The target is dihydrofolate reductase from Candidatus Cloacimonadota.

Target sequence: MMNSISKLPDLKLSLIVAMDRNGLIGYQNHIPWRIPEDLAYFRKKTLNHTVIMGKNTWMSLGNTLDQRVNIILTHDHNFYVPGAIVCHNVTECLQHCKPDEEVFVIGGSQIFKLFLPLISKMYITRIDAEFEGDTWFPEINWDEWELIFFEQKKSKTGYLLTISEYVRKDENWKPELPVE

Starting binder: DERRRRRRRIEQLKRLIKKIEKSLKKLKKELSSGDGDDNDSLEHQIKLLEEMLKKLKRDLKERMKKLKEEED

Predicted starting complex, target first:
């Protein structure tokens, strides 16, 4: 854990997610909505940054995200994607992250859960609608988080979007590598 | 400098509270006007913002108390 432990306090890991009224984030490995403003927001925040995702999220995207370092975490040691970095555990992912550069964990649900102990900031978009789906954002202890940004806007497709950012409330919080 | 950071966070929370109160007032006016297309959506949004506001006010109170105690 030598260099990984010493690097950990300098890493800036964020997550970014859009969810419906009930916390839904996916359906059959697809995003169940198409909201151009949300896609534009996601691109704006993540452009020129490193993104970390699971294999299923990669499959749902269909391509690497341009102008971003793409890291794919998977158990599949035979998985290969030209133009992306494939990792098999959290420590490998972190070795590709530069200190003091914001890195975005972009899903899915299991990846969010796995990286949550390392996340210092969350970008959350809430879509005020109910969609059909099978994948949800993991449960969050919201008492650990403090709101630092809030905005509401209406999409051209008629959805009310609540865009928010949260940071850890505890001044003494420290990132921890996940155990197993 | 820690004092400056703490005061900045407090001012940030105050700004967020005002922003959410403004949004909430707008939603409540829209609901009361009988624009019935999305009353269920408006009620859910009002509830969401009220819960966010309640937590923010609690967080602000806690930070102001902590800042005062540390300055003494």

All structures and outcomes here are computed predictions, with no measured affinities behind them.

## Ile20Asp and Asp40Glu

Ile20, in the binder's first helix, rested against target Phe150, while Asp40, in the second, formed a salt bridge with target Arg21. Swapping them for Asp and Glu ranked far worse, and the binder could not be placed reliably. Burying a carboxylate against an aromatic ring seems a likelier cause than lengthening an acid, although the swaps were not tested separately.

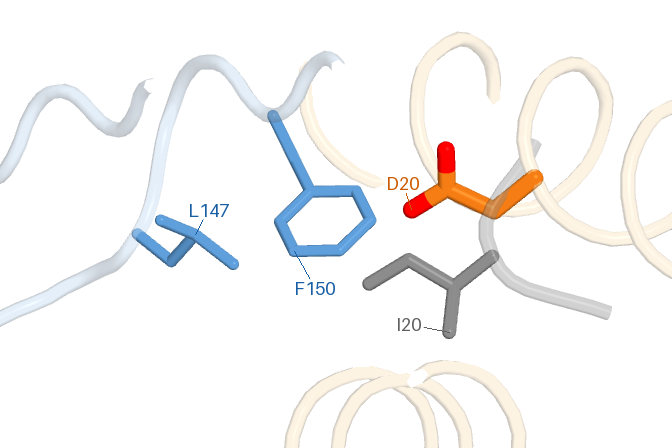
Ile20Asp near target Leu147 and Phe150, with the old side chain gray, the new one orange and target residues blue. These views use one predicted model apiece and draw its polar contacts as dashes; the discussion ignores those that don't recur across predictions.

## Arg6Met and Arg63Glu

Binder Arg6, in the first helix, only grazed target Glu171; Arg63, in the second, paired with target Glu146. The modelled interaction was about as strong after the swaps, so the starting binder remained the parent sequence. Neither new residue held a steady contact, suggesting that these peripheral arginines contributed little.

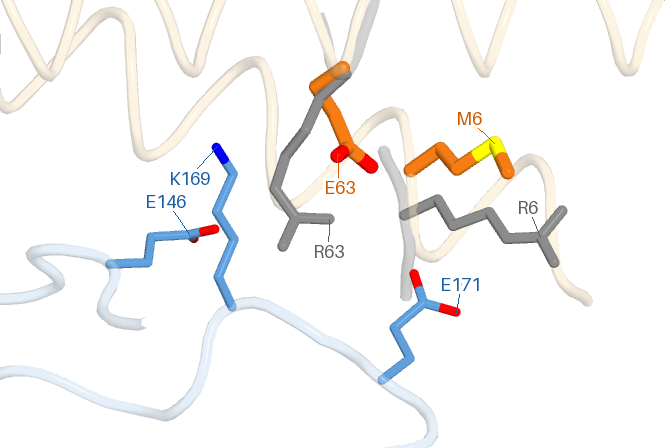
Arg6Met and Arg63Glu near target Glu146, Lys169 and Glu171.

## Leu16Ile and Asp59Thr

In the first helix, Leu16 lay across target strand residues Leu147, Ile148 and Phe149. In the second, Asp59 paired with target Lys169 but sat close to the like-charged Glu146. Predicted affinity hardly moved, and neither swap was kept. Ile16 retained target Leu147 and Ile148, apparently enough hydrophobic cover. Thr59 only brushed its neighbours, perhaps giving up an attraction and a repulsion together.

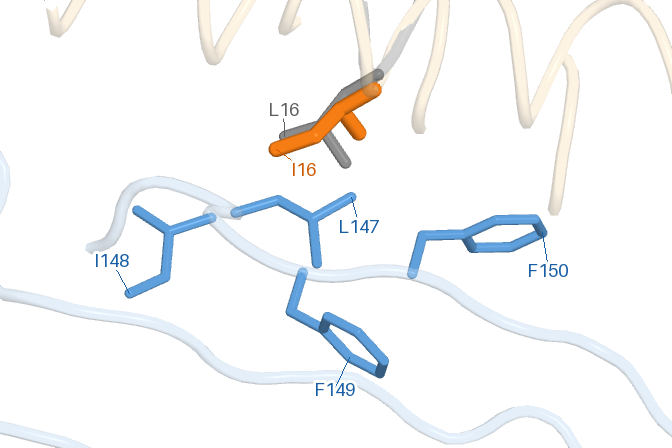
Leu16Ile beside target Leu147, Ile148, Phe149 and Phe150.

## Gln12Arg and Lys55His

Gln12, in the first helix, leaned on target Ile148, and Lys55, in the second, hydrogen-bonded to the backbone of target Trp145. This variant came out ahead in the prediction and became the parent sequence.

Arg12 kept the Ile148 contact and added a salt bridge to target Glu146, while His55 only skimmed target Trp142 and Asp143. Binder Arg6 also paired with target Glu171. Arginine plausibly suited position 12 because its stem can pack while its tip reaches an acid, but neither swap can be credited alone.

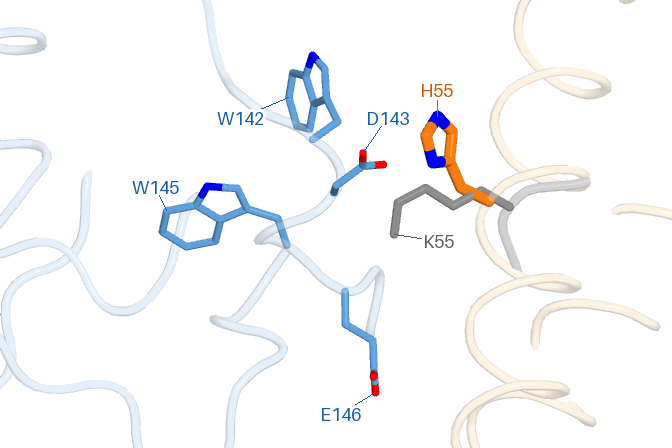
Lys55His near target Trp142, Asp143, Trp145 and Glu146.

## Leu16Tyr and Arg63His

Leu16 still covered the target strand, and Arg63 now reached target Glu146, Glu171 and the Lys169 backbone. With Tyr and His in their places, predicted affinity decreased, and the variant was dropped. Tyr16 traded target Leu147 for Phe150, and His63 kept just a hydrogen bond to Glu146. Since Arg63 had been dispensable earlier, the bulky ring at 16 was the likelier problem.

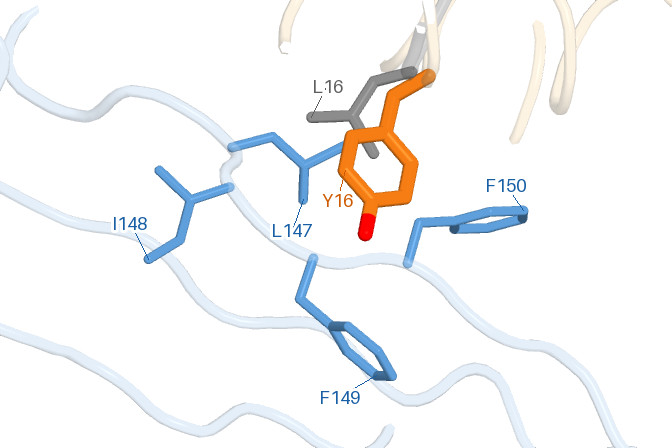
Leu16Tyr against target Leu147, Ile148, Phe149 and Phe150.

## Arg9Glu and Arg12Phe

Both of these first-helix arginines formed salt bridges with target Glu146, and Arg12 also lay against target Ile148. The modelled interaction got much weaker, leaving the parent sequence unchanged. Phe12 preserved the packing, but Glu9 found no steady partner. Removing both positive charges and adding a negative one probably made this stretch a poor match for the acidic patch.

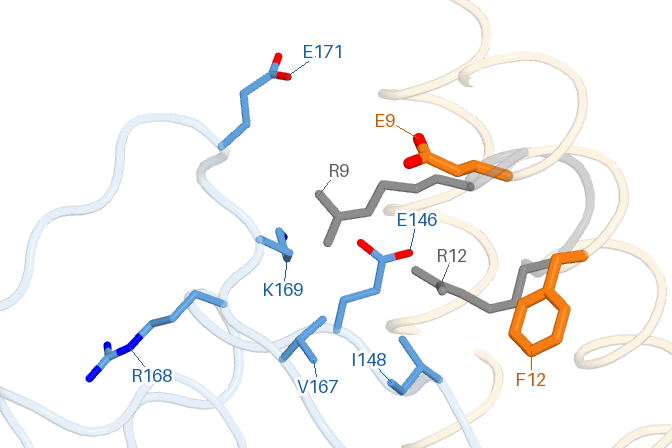
Arg9Glu and Arg12Phe near target Glu146, Ile148, Lys169 and Glu171.

## Asp40Arg and Leu49Phe

In the parent's second helix, Asp40 made only glancing contact with target Arg21, and Leu49 sat against target Phe150 and Gln152. The variant ranked about level and was not adopted. Arg40 approached the like-charged Arg21 but paired with target Glu130, effects that may have cancelled. Phe49 touched the same residues as leucine, so there appeared to be room for a ring but little to gain.

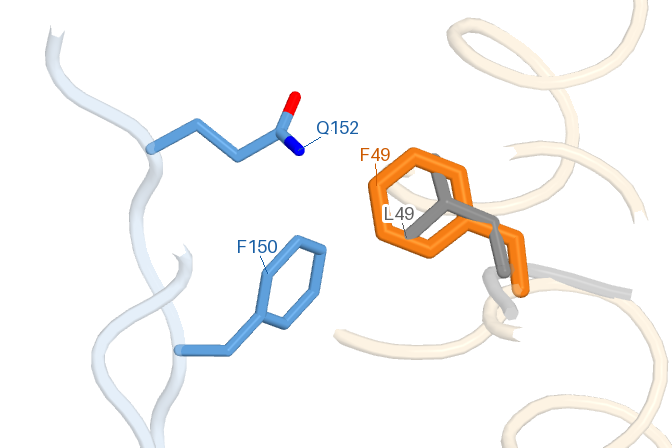
Leu49Phe beside target Phe150 and Gln152.

## Leu13Asn and Gln45Lys

Leu13, in the first helix, packed against target Glu146. Gln45, in the second, hydrogen-bonded to target Asp128, Gln152 and Thr162 and pressed against Leu160. These swaps were expected to reduce affinity sharply and were discarded.

Asn13 nearly lost contact. Lys45 kept the packing and formed a salt bridge with Asp128, but without the earlier hydrogen bonds. Lost hydrophobic bulk at 13 or a partly buried charge at 45 could each explain the drop.

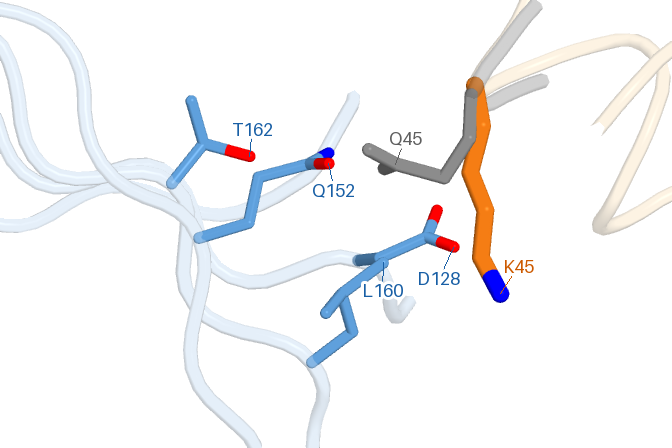
Gln45Lys among target Asp128, Gln152, Leu160 and Thr162.

## Arg6Tyr and Ser41His

Arg6 had its salt bridge to target Glu171, and Ser41, early in the second helix, hydrogen-bonded to target Asp128. Predicted affinity held steady, so the parent stayed. Tyr6 lay against Glu171, while His41 hydrogen-bonded to both Asp128 and target Arg21. The extra contacts brought no net benefit, perhaps because water competes well for polar groups on these loops.

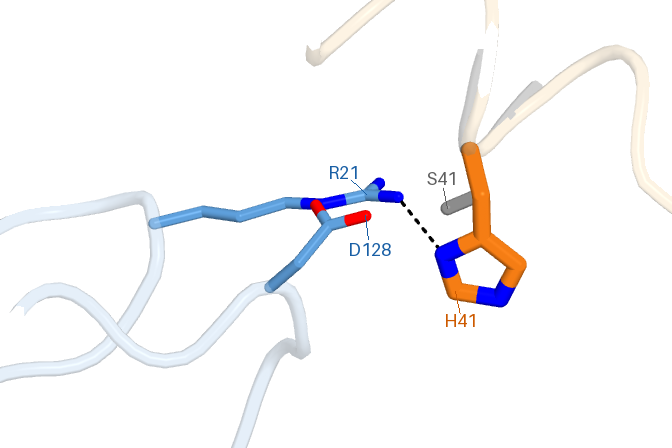
Ser41His near target Arg21 and Asp128.

## Arg12Tyr and Met52Asn

Arg12 spanned target Glu146 and Ile148, and Met52, midway along the second helix, rested on target Phe150. This variant fell far behind in the prediction and was set aside. With no trustworthy binding pose, its contacts could not be read. A short amide would be a poor substitute for methionine on a hydrophobic patch, though losing the charge at 12 may also have mattered.

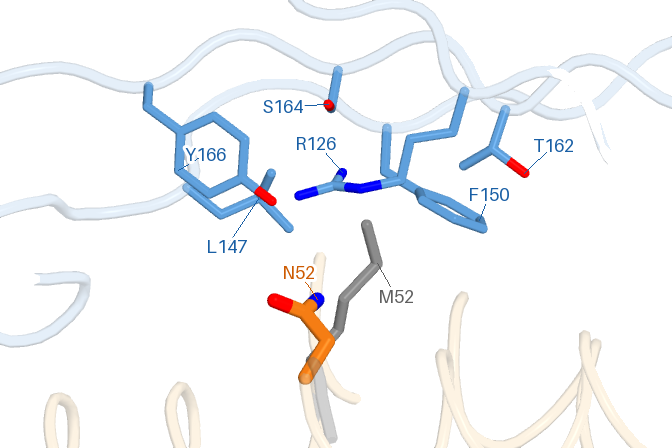
Met52Asn, overlaid on the parent's pose, near target Arg126, Leu147, Phe150, Thr162, Ser164 and Tyr166.

## Lys19Val and His44Asp

Lys19, in the first helix, lay along target Phe150 and hydrogen-bonded to its backbone. His44, in the second, packed against target Arg21. The variant ranked worse and was not kept. Val19 still touched Phe150 but could not supply the hydrogen bond. Asp44 gained a salt bridge to Arg21 while coming close to target Glu130, whose repulsion may have offset it.

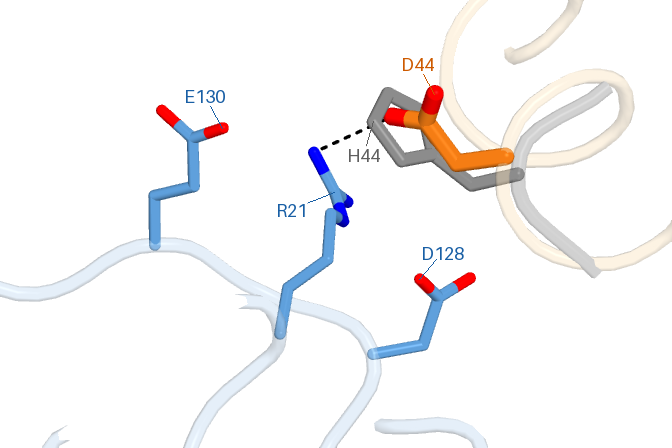
His44Asp near target Arg21, Asp128 and Glu130.

## His44Asp and Leu48Ser

Here the swap of His44, target Arg21's neighbour, was combined with one at Leu48, which sat a helical turn away against target Arg126 and Thr162. Again the modelled interaction got weaker, and the parent stood. Asp44 hardly reached Arg21, and Ser48 had no lasting contact. Both shorter side chains probably left target surface uncovered; Asp44 was common to both setbacks but never tested alone.

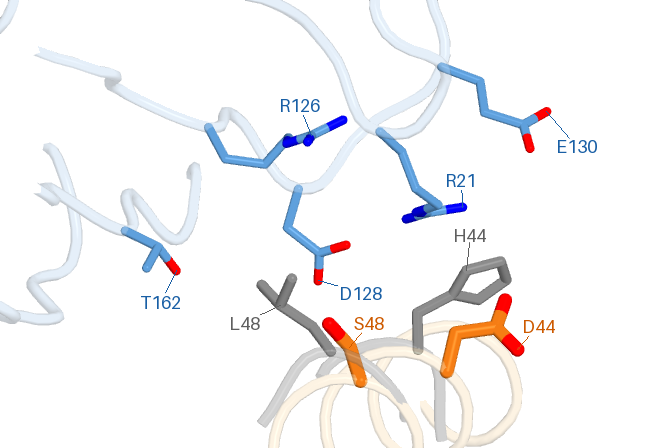
His44Asp and Leu48Ser near target Arg21, Arg126, Asp128, Glu130 and Thr162.

## Arg6His and Arg63His

Both binder arginines paired with target Glu171, and Arg63 also reached target Glu146 and the Lys169 backbone. Histidines here left predicted affinity essentially unchanged and were not carried forward. His6 only grazed Glu171, His63 hydrogen-bonded to Glu146, and binder Arg9 picked up the Lys169 backbone. This tolerance supported the idea that Tyr16, rather than His63, had caused the earlier decline.

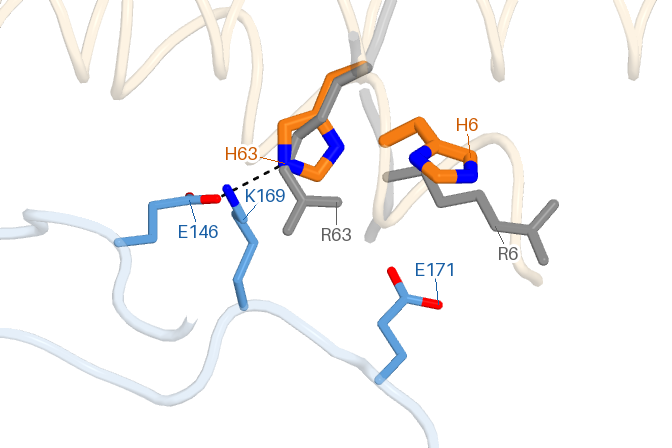
Arg6His and Arg63His near target Glu146, Lys169 and Glu171.

## Leu16Glu and Gln45Leu

Leu16 covered target Leu147 through Phe149, while Gln45 held its hydrogen bonds beside target Leu160. Predicted affinity decreased steeply, and the variant was rejected. Glu16 hydrogen-bonded to the target Phe150 backbone but, like Tyr16, lost Leu147. Leu45 packed against target Asp128 and Leu160 without hydrogen bonds. A charge on the hydrophobic strand was a likely cost, though leucine may also have fitted poorly at 45.

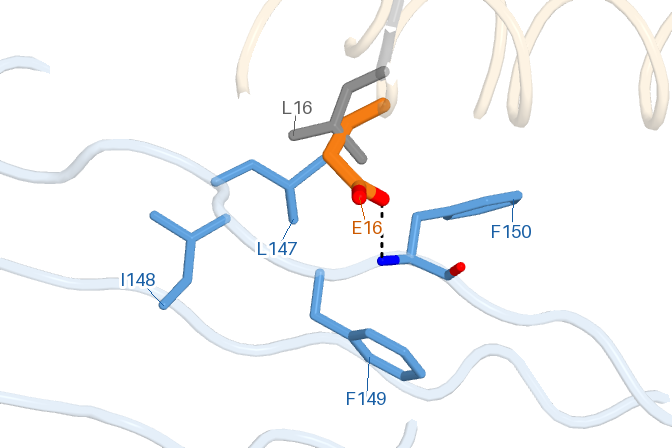
Leu16Glu beside target Leu147, Ile148, Phe149 and Phe150.

## Gln45Val and Asp59Thr

Gln45 hydrogen-bonded to target Asp128, Gln152 and Thr162, and Asp59 sat between attraction to target Lys169 and repulsion from Glu146. Predicted affinity increased, and both swaps were kept.

Val45 packed against target Asp128 and Leu160, showing that the glutamine's hydrogen bonds were not essential in the model. Thr59 rested on Glu146 and hydrogen-bonded to Lys169 without the charge conflict. Elsewhere, binder Met52 regained target Leu147, and Asp38 paired with target Lys154. Compact valine may have let the helix settle better than lysine or leucine did. Thr59 had brought no gain alongside Ile16, but that different background leaves the credit shared.

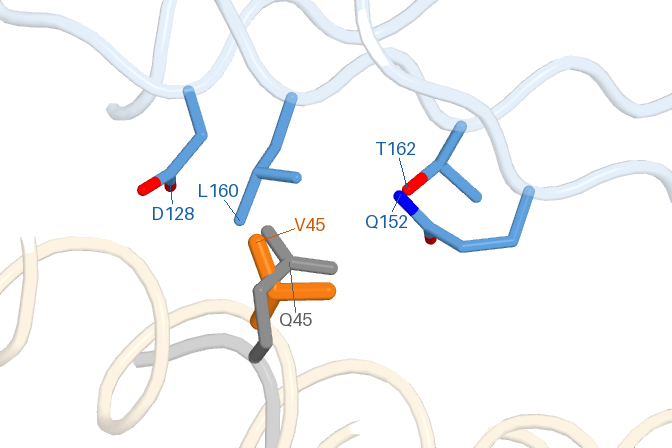
Gln45Val among target Asp128, Gln152, Leu160 and Thr162.

## The resulting design

The best design carried Gln12Arg, Gln45Val, Lys55His and Asp59Thr. It ranked better than the start and had a confidently predicted interface.

Final binder: DERRRRRRRIERLKRLIKKIEKSLKKLKKELSSGDGDDNDSLEHVIKLLEEMLKHLKRTLKERMKKLKEEED

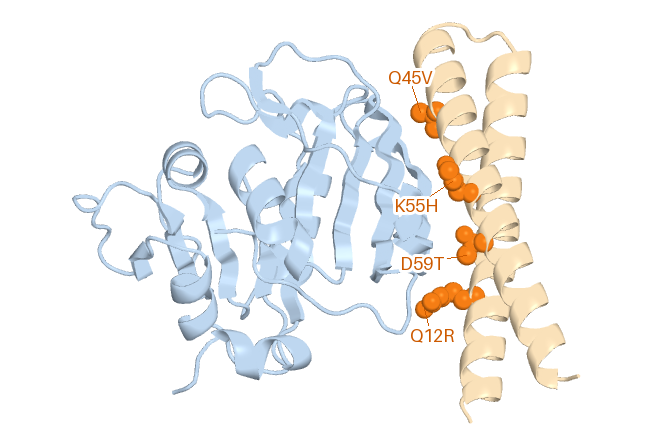
The whole final complex, with the target pale blue, the binder pale orange and the changed side chains as orange spheres.

Because every variant paired swaps, the preferences of single positions remain inferences. The predictions favor a hydrophobic core over target Leu147 to Phe150, supplied by binder Leu16 (or Ile), Ile20, Leu49 (or Phe), Met52 and Leu56, with Leu13 alongside. Further along, they favor Leu48 against target Arg126 and Thr162, and a compact Val45 against Leu160.

Around that core, they favor arginines at binder positions 9 and 12 facing target Glu146 and Glu171, a neutral Thr59 between Glu146 and Lys169, and retaining Lys19 and His44. Binder positions 6, 40, 41 and 63 tolerated substitution without predicted gain.

They disfavor charged or small polar side chains in the core, tyrosine at 16, aspartate at 44 and stripping the positive charge from 9 and 12 together. A new salt bridge or hydrogen bond did not rescue variants that also gave up hydrophobic packing.